# Side-chain changes in an antibody Fv directed at a bacterial SRPBCC protein

The target was a bacterial SRPBCC domain-containing protein, possibly represented here by a single domain. The site combined β-strands bearing charged and hydrophobic side chains with neighbouring loops and the N-terminus.

Target sequence: MRSVRASVLIDADPAEVWRALIDFASYPDWNPFITSVEGPLQPGHRLRLRLVPEGKPEYSFRPRVLSITPGEQFCWLGRTLVPWILDGFHCFCVEPAVPGTRFTQQEDFRGVLVAPLWSRVGYRIEGGMRAMNAALKDHLERHEG

Starting antibody Fv: VH: QVQLQESGPGLVAPSQSLSITCTVSGFSLALSAINWVRQPPGKGLEWLGMILFLGIVAYNSALKSRLSISKDNSKSQVFLKMNSLHTDDTARYYCARLDDVFKEYWGQGTTLTVSS VL: DIVLTQSPASLSASVGETVTITCRASGNINRWLAWYQQKQGKSPQLLVYYASVLDDGVPSRFSGSGSGTQYSLKINSLQPDDFGSYYCQHNYDPIQTFGGGTKLEIK

Backbone model:
Amino acid sequence: MRSVRASVLIDADPAEVWRALIDFASYPDWNPFITSVEGPLQPGHRLRLRLVPEGKPEYSFRPRVLSITPGEQFCWLGRTLVPWILDGFHCFCVEPAVPGTRFTQQEDFRGVLVAPLWSRVGYRIEGGMRAMNAALKDHLERHEG
Amino acid sequence: QVQLQESGPGLVAPSQSLSITCTVSGFSLALSAINWVRQPPGKGLEWLGMILFLGIVAYNSALKSRLSISKDNSKSQVFLKMNSLHTDDTARYYCARLDDVFKEYWGQGTTLTVSS
Amino acid sequence: DIVLTQSPASLSASVGETVTITCRASGNINRWLAWYQQKQGKSPQLLVYYASVLDDGVPSRFSGSGSGTQYSLKINSLQPDDFGSYYCQHNYDPIQTFGGGTKLEIK
């Protein structure tokens, strides 16, 4: 209930998946969920994101980057104006598979509004994550040498 | 420049009441969650409660019947009240802004001794 | 309330050793777990949050791990400054708890 997770297998090397993931400038070209990302991918810094959850109007927010393990994972924390309303920890994980790469998104939530809003928030975020995963797979599998 | 400072009575008799004030500066109390934590001499940390926006409070369930946490955003103050004190309530009492995203800040703490 | 069982309660080790402290939760806390260090006479200081994210300025010899109900803090190559008390704390629900603590002493 308080977590959503989506994974996809991509027929590309982990390094290729990672490079595409952190190439924020390309997001408008392929990413249906996170349509733009601005700012440095560095711990402690805020990014400016634009999201389009399941065909809804886009909106923006400013998550703070919490951790980066190059080639493997980065995570950020998004929240409403005040803590403990609806806080979400979102991680993007790249790991080797046999063959290819497993790309996983996960978001863990807490806050006083999680339970009453879960039926609306959970499925929309999961749907967006699945759409992004599919688009990243298509993006990388169409790029062939 | 974020600061939290506890002030309280120091010494209180058993069965009486405690009131500790946490005065904050360098951030908006209205947009923050403030926690109360105590530590008996030579013992571990015990979480007492947290006050959120709009005055919503979560309490340690074992102490809930004796605790009251409130705040005054205009004075930048958070209040901890505890009734029916026992000698076991002797501890150092801290207020803290515990925020996973930003730097956490603790007050220095104030010592309460409950003794006749 | 979710109970955190921390072990060991005390630990003696030499400078340069590697130690591990564990924290078990009575229910799933979905990695909403922090580790604190406390020196004698001082306020607690955050080391790790969300199970594995180092707070700013914390040396890389500290690492946190775990998920679900099982979590650990590992300290590689102990330094003299690392001796003190360590606490885990969950912040999964608005009602929070600390573990019982681990006192790390020089051997």
């Amino acid at each position: 209930m308080r977590s959503v997770r989506a994974s996809v297998l991509i027929d590309a090397d982990p390094a290729e998946v990672w490079r595409a993931l952190i190439d924020f400038a390309s997001y408008p070209d392929w990413n249906p969920f996170i349509t733009s990302v601005e700012g440095p991918l560095q711990p402690g810094h805020r990014l400016r994101l634009r999201l389009v959850p399941e065909g809804k109007p886009e909106y923006s927010f400013r998550p703070r980057v919490l951790s980066i393990t190059p080639g493997e994972q980065f995570c950020w924390l998004g929240r409403t104006l005040v803590p403990w309303i609806l806080d979400g920890f979102h991680c993007f994980c790249v790991e080797p598979a046999v063959p290819g790469t497993r790309f996983t998104q996960q978001e863990d939530f807490r806050g006083v509004l999680v339970a009453p809003l879960w039926s609306r928030v959970g499925y929309r975020i999961e749907g967006g994550m699945r759409a992004m995963n599919a688009a990243l797979k298509d993006h990388l599998e169409r790029h062939e040498g | 420049q974020v600061q939290l400072q506890e002030s309280g009575p120091g010494l209180v008799a058993p069965s009486q009441s405690l009131s500790i004030t946490c005065t904050v500066s360098g951030f908006s109390l209205a947009l923050s969650a403030i926690n109360w934590v105590r530590q008996p001499p030579g013992k571990g940390l015990e979480w007492l409660g947290m006050i959120l926006f709009l005055g919503i409070v979560a309490y340690n369930s074992a102490l809930k019947s004796r605790l009251s946490i409130s705040k005054d955003n205009s004075k930048s103050q958070v209040f901890l009240k505890m009734n029916s004190l026992h000698t076991d309530d002797t501890a150092r009492y801290y207020c803290a802004r515990l925020d996973d995203v930003f730097k956490e800040y603790w007050g220095q703490g104030t010592t309460l001794t409950v003794s006749s | 309330d979710i109970v955190l069982t921390q072990s060991p309660a005390s630990l003696s080790a030499s400078v340069g050793e590697t130690v591990t402290i564990t924290c078990r939760a009575s229910g799933n806390i979905n990695r909403w777990l922090a580790w604190y260090q406390q020196k004698q006479g001082k306020s607690p200081q955050l080391l790790v949050y969300y199970a594995s994210v180092l707070d700013d300025g914390v040396p890389s010899r500290f690492s946190g791990s775990g998920s679900g109900t099982q979590y650990s803090l590992k300290i590689n190559s102990l330094q003299p400054d690392d001796f003190g008390s360590y606490y885990c704390q969950h912040n999964y629900d608005p009602i929070q708890t600390f573990g019982g603590g681990t006192k790390l002493e020089i051997k």

All structures and binding effects were computed, and none was measured. Binder residues are labelled VH or VL and numbered sequentially along each chain; unlabelled residues belong to the target. Each mutant was compared with the parent sequence, meaning the best design at that point.

## 1. VL Tyr92 to Arg

With VL Tyr92 changed to Arg in CDR-L3, the binder was expected to bind about as tightly as the parent sequence. The tyrosine had packed against Arg2 and hydrogen-bonded to it through its backbone, whereas the arginine only grazed Trp84 and Arg110. A backbone hydrogen bond from VH Val101 to Arg64 appeared elsewhere and may have compensated. The change was not retained.

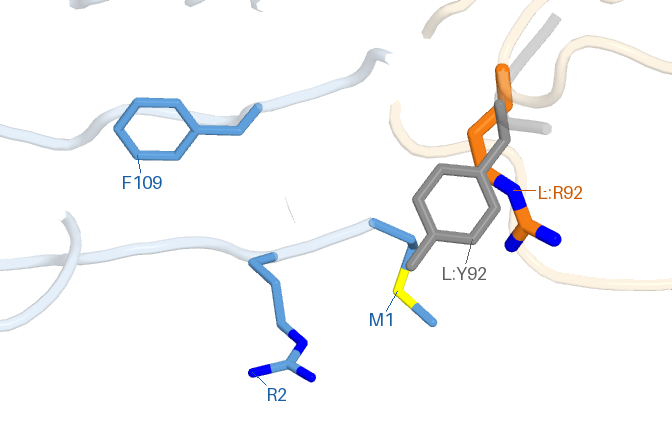
VL Tyr92 to Arg near Met1, Arg2 and Phe109, with the old side chain in gray, the new one in orange and target residues in blue. Throughout, dashed lines are the polar contacts of just the one model drawn; only those that persist from model to model count as bonds in the text.

## 2. VH Ala33 to Met

The mutant with VH Ala33 changed to Met in CDR-H1 was predicted to bind about as tightly as its parent. Methionine packed on Pro83, which alanine had scarcely reached, but the binder shifted. VH Phe53 exchanged Val82 and Ile85 for Pro83, VH Leu31 left Val82, and VH Asp100 settled against Leu77 and Arg79. Gains and losses apparently cancelled, and alanine was kept.

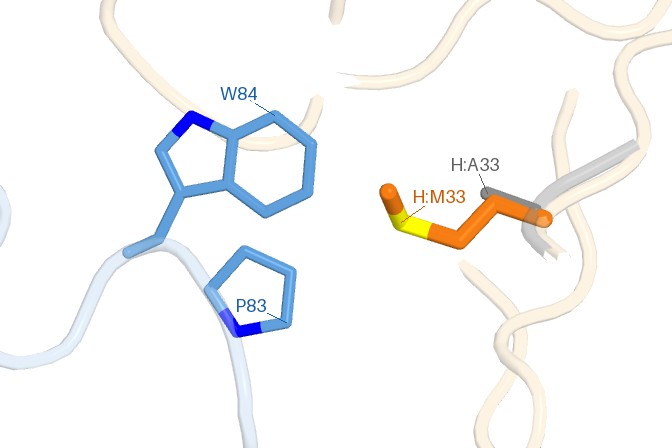
VH Ala33 to Met beside Pro83 and Trp84, with the old binder superposed on the new pose.

## 3. VL Asn91 to Asp

After VL Asn91 was changed to Asp in CDR-L3, the binder showed a large predicted loss in affinity. The asparagine had packed on Trp84 and hydrogen-bonded to Arg110 through both backbone and side chain. The mutant could not be placed reliably, so its contacts were unknown. Although aspartate might seem a natural partner for arginine, burying a charge beside Trp84 may have been too costly. The change was discarded.

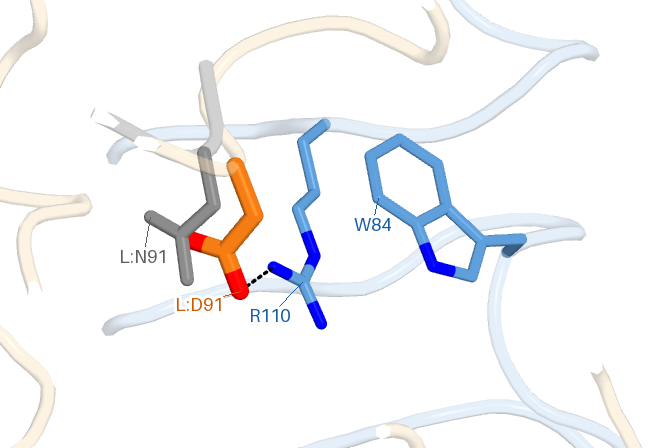
VL Asn91 to Asp, shown with Trp84 and Arg110.

## 4. VL Tyr92 to Phe

Changing VL Tyr92 to Phe made for an essentially unchanged binder in the prediction. Phenylalanine, which lacks the hydroxyl, lost the Arg2 interactions and merely brushed Trp84, Phe109 and Arg110. Together with the arginine mutant, this suggested that the tyrosine's contacts contributed little overall. The parent sequence stood.

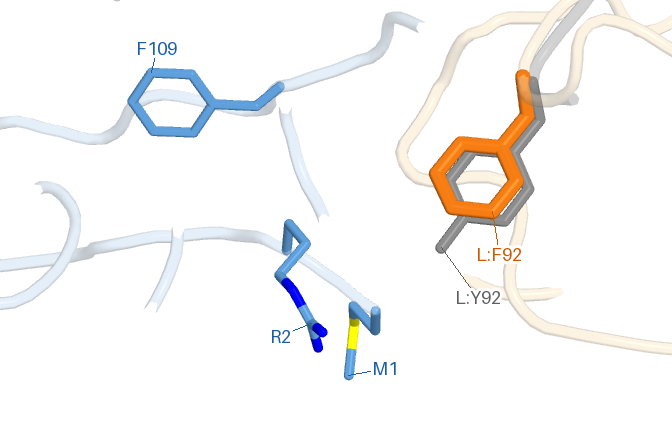
VL Tyr92 to Phe near Met1, Arg2 and Phe109.

## 5. VH Leu52 to Ile, VH Asp99 to Glu, VL Val53 to Ile and VL Asp93 to Thr

Introducing VH Leu52 to Ile, VH Asp99 to Glu, VL Val53 to Ile and VL Asp93 to Thr was predicted to raise binding. In CDR-H2, VH Ile52 preserved the packing on Trp84. In CDR-L2, the larger VL Ile53 lay against Ser67 and Phe89, where valine had met Leu66. VH Glu99 in CDR-H3 packed on Pro83 in place of a salt bridge to Arg79, and VL Thr93 in CDR-L3 gave up a salt bridge to Arg2 for a faint contact with Trp84.

Elsewhere, VH Phe102 reached Gly44, while VH Asp100 lost its salt bridge to Arg110 and packing on Ile85 and Leu77 lapsed. The original ion pairs thus appeared dispensable, although no single change could be credited. This mutant became the parent sequence.

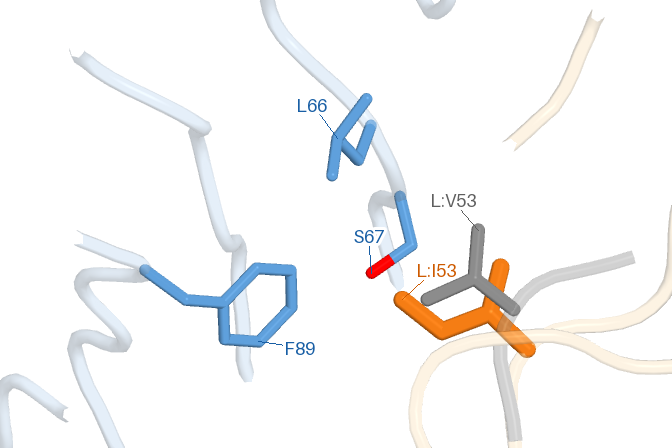
VL Val53 to Ile beside Leu66, Ser67 and Phe89.

## 6. VH Ile52 to Pro, VL Asn91 to Asp, VL Thr93 to Asp and VL Pro94 to Gln

With VH Ile52 changed to Pro, VL Asn91 to Asp, VL Thr93 to Asp and VL Pro94 to Gln, the complex was predicted to be far less stable. All these CDR-H2 and CDR-L3 positions had bordered Trp84, and the mutant yielded no dependable binding geometry. VL Asp91 had been damaging alone and may have sufficed here, leaving the other changes unresolved. None was kept.

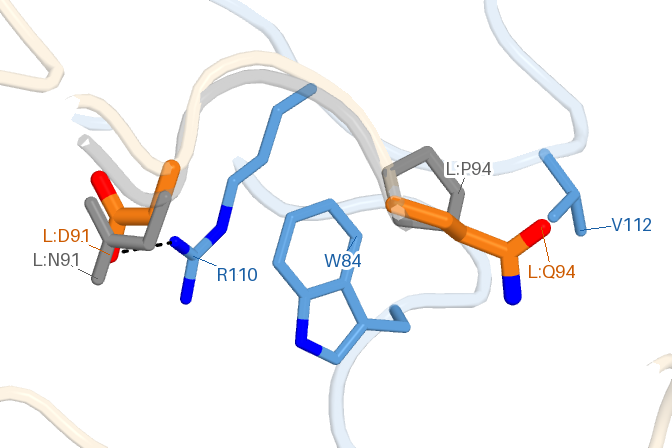
VL Asn91 to Asp and VL Pro94 to Gln, shown with Trp84, Arg110 and Val112.

## 7. VL Tyr49 to Leu

With the framework residue VL Tyr49 changed to Leu, the binder was expected to bind more tightly. The tyrosine had packed on Leu66, yet leucine made no persistent contact with the target, so the contacts did not explain the gain. Removing the ring may have let the adjacent CDR-L2 settle more comfortably. The change was carried forward.

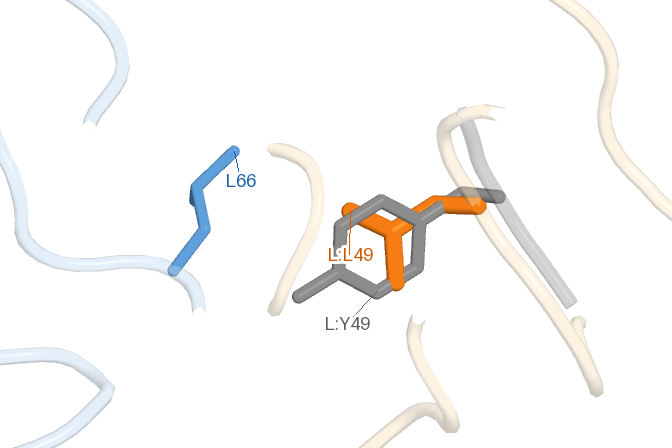
VL Tyr49 to Leu, shown with Leu66.

## 8. VL Tyr92 to Ala

The mutant with VL Tyr92 changed to Ala was predicted to bind more tightly than its parent. In that parent, the tyrosine had hydrogen-bonded to the backbone of Arg2. Alanine instead packed on Met1, as did VL Asn30 in CDR-L1. Since the bulky arginine and phenylalanine had brought no gain in the starting design, a small side chain plausibly helped by making room for the target's N-terminus. This mutant became the parent sequence.

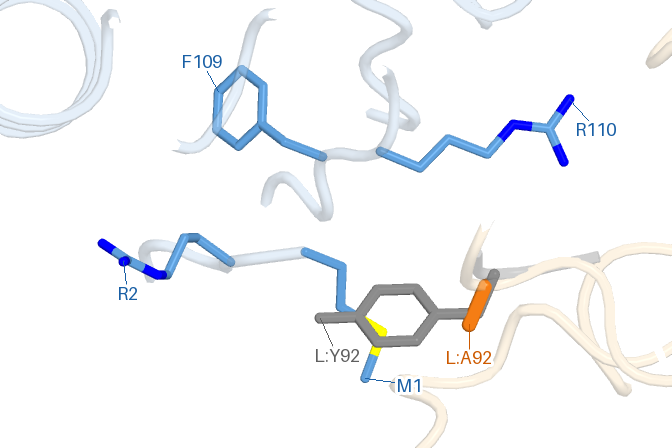
VL Tyr92 to Ala near Met1, Arg2, Phe109 and Arg110.

## 9. VH Ala58 to Phe

After VH Ala58 was changed to Phe in CDR-H2, predicted affinity remained level with the parent sequence. The ring reached Val112, where alanine had made no lasting target contact, but VH Leu31 lost its packing on Leu81. One hydrophobic contact seemed to replace another, and the change was not adopted.

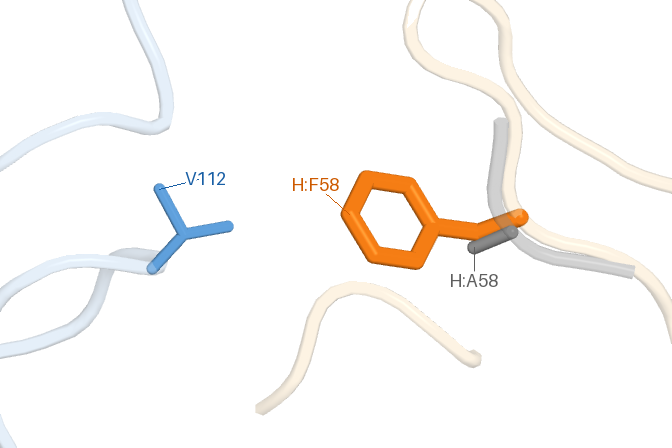
VH Ala58 to Phe beside Val112.

## 10. VH Val101 to Thr

Changing VH Val101 to Thr in CDR-H3 made for a binder of much the same predicted strength. Threonine, similar in shape but more polar, packed against Arg64, which valine had only skimmed. VH Leu31 again lost Leu81. The position appeared to tolerate a hydroxyl without net benefit, and valine was retained.

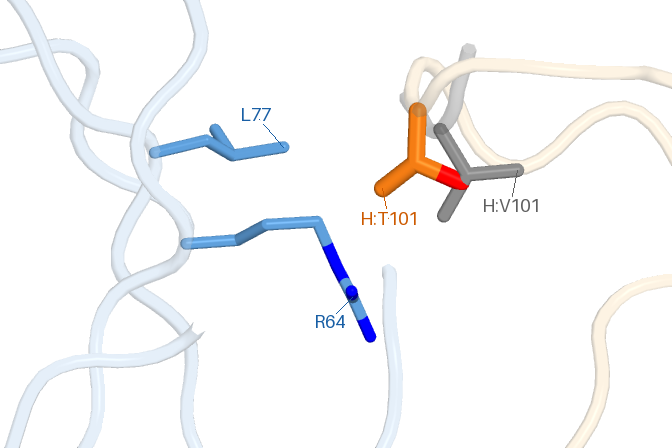
VH Val101 to Thr near Arg64 and Leu77.

## 11. VH Ser32 to Ala

Introducing VH Ser32 to Ala in CDR-H1 was expected to leave binding about the same. Both residues made only marginal contact with Pro83, suggesting that the hydroxyl mattered little. VL Trp32 gained packing on Leu77, while VH Leu31 lost Leu81. Serine was kept.

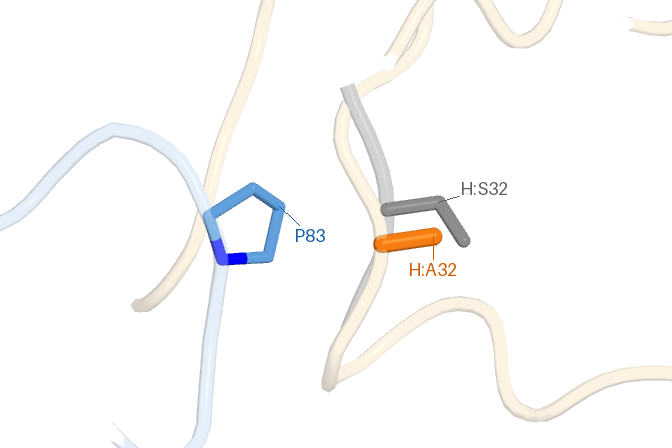
VH Ser32 to Ala beside Pro83.

## 12. VH Leu31 to Gly, VL Asn30 to Arg, VL Asn91 to Thr and VL Ala92 to Tyr

Once the binder acquired VH Leu31 to Gly, VL Asn30 to Arg, VL Asn91 to Thr and VL Ala92 to Tyr, the modelled complex was far less stable. VH Gly31 in CDR-H1 formed a backbone hydrogen bond to Arg79 but had no side chain to cover Leu81 and Val82. VL Thr91 maintained the hydrogen bonds to Arg110 without the packing on Trp84. Packing on Met1 also disappeared, as VL Arg30 moved onto Arg2 and VL Tyr92 hydrogen-bonded to the Met1 backbone.

VH Glu99 gained a salt bridge to Arg110, and VH Phe102 left Pro43 and Gly44. The new polar interactions apparently could not repay the lost packing, though the changes could not be separated. All were discarded.

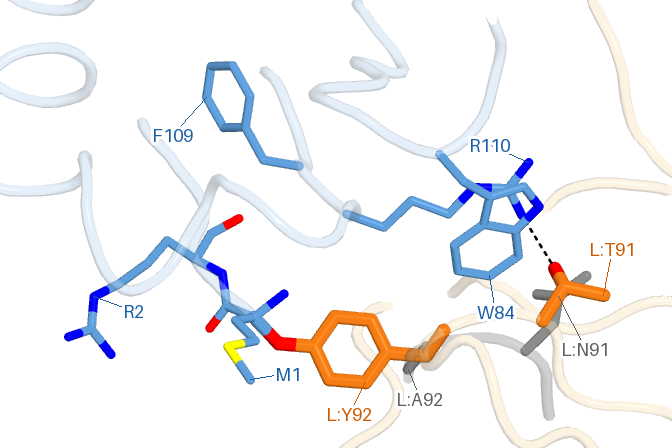
VL Asn91 to Thr and VL Ala92 to Tyr among Met1, Arg2, Trp84, Phe109 and Arg110.

## 13. VH Phe53 to Leu, VH Val101 to Ile, VL Trp32 to Gln and VL Pro94 to Asn

With VH Phe53 changed to Leu, VH Val101 to Ile, VL Trp32 to Gln and VL Pro94 to Asn, the binder was expected to bind less tightly. VH Leu53 in CDR-H2 held Val82 and added Ile85, VH Ile101 made only glancing contacts, and VL Asn94 stayed on Trp84. In CDR-L1, the tryptophan had spanned Phe89, Asp108, Phe109 and Arg110; glutamine still packed on Phe89 and Arg110 but met Phe109 through a hydrogen bond to its backbone.

VL Asn30 also lost Met1, and VL Ile53 lost Phe89. Removal of the broad indole ring was a plausible cause, but was not tested alone. The parent sequence was retained.

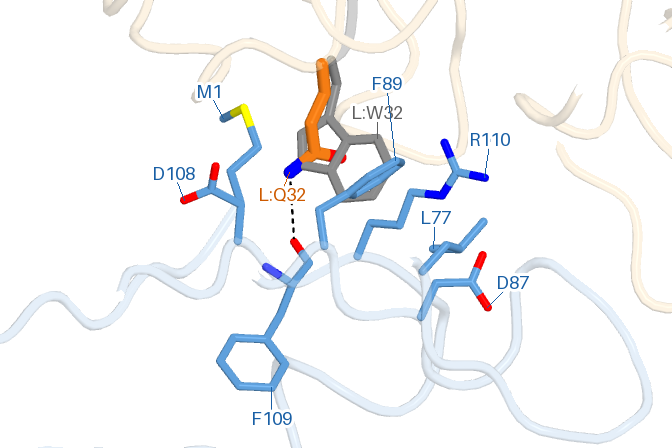
VL Trp32 to Gln, shown with Phe89, Asp108, Phe109 and Arg110.

## 14. VL Asn91 to Trp

The mutant with VL Asn91 changed to Trp was predicted to bind less tightly than its parent. Tryptophan preserved the packing on Trp84 and the backbone hydrogen bond to Arg110, but lost the side-chain hydrogen bond. Considered alongside aspartate and threonine, this suggested that asparagine suited the position by combining neutrality, hydrogen bonding and enough reach to meet Trp84. The change was not kept.

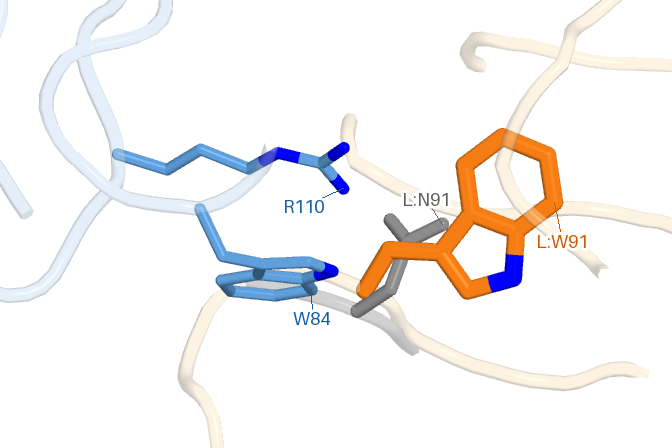
VL Asn91 to Trp beside Trp84 and Arg110.

## The final design and the preferences of the target

The best design was mutant 8, carrying VH Ile52 and Glu99 with VL Leu49, Ile53, Ala92 and Thr93. It had a confidently modelled interface and was predicted to bind far better than the starting Fv.

Final sequence: VH: QVQLQESGPGLVAPSQSLSITCTVSGFSLALSAINWVRQPPGKGLEWLGMIIFLGIVAYNSALKSRLSISKDNSKSQVFLKMNSLHTDDTARYYCARLEDVFKEYWGQGTTLTVSS VL: DIVLTQSPASLSASVGETVTITCRASGNINRWLAWYQQKQGKSPQLLVLYASILDDGVPSRFSGSGSGTQYSLKINSLQPDDFGSYYCQHNATPIQTFGGGTKLEIK

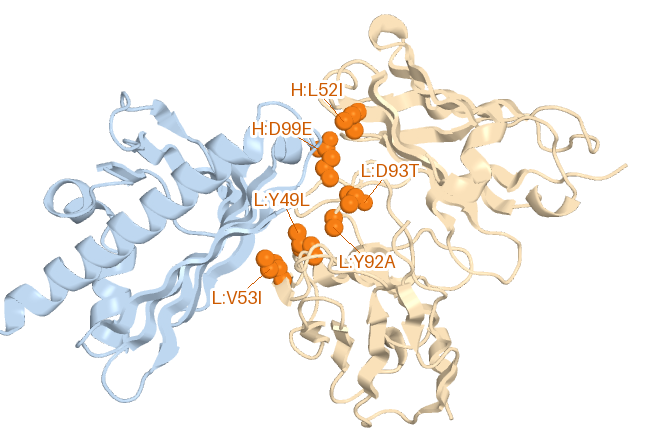
The final complex, with the target in pale blue, the binder in pale orange and side chains differing from the start as orange spheres.

The predictions favoured largely nonpolar coverage of the loop from Leu81 to Trp84. VH Leu31 and VH Phe53 covered its first residues, while VH Met50, VH Ile52 and VL Pro94 surrounded Trp84. On the strands, the best design placed aromatic or branched side chains around Phe89 and Leu66, namely VL Trp32, VL Tyr50, VL Ile53 and VH Phe102. Salt bridges joined VH Asp100 to Arg79 and VL Arg31 to Asp108, though their individual worth was untested.

Single changes gave the firmest guidance, favouring a neutral amide at VL 91 between Trp84 and Arg110, a small residue at VL 92 beside Met1, and leucine over tyrosine at VL 49. Added packing at VH 33, VH 58 or VH 101 brought no predicted gain. The predictions argued against an acidic or bulky residue at VL 91 and, less directly, against stripping the large hydrophobic side chains from VH 31 and VL 32.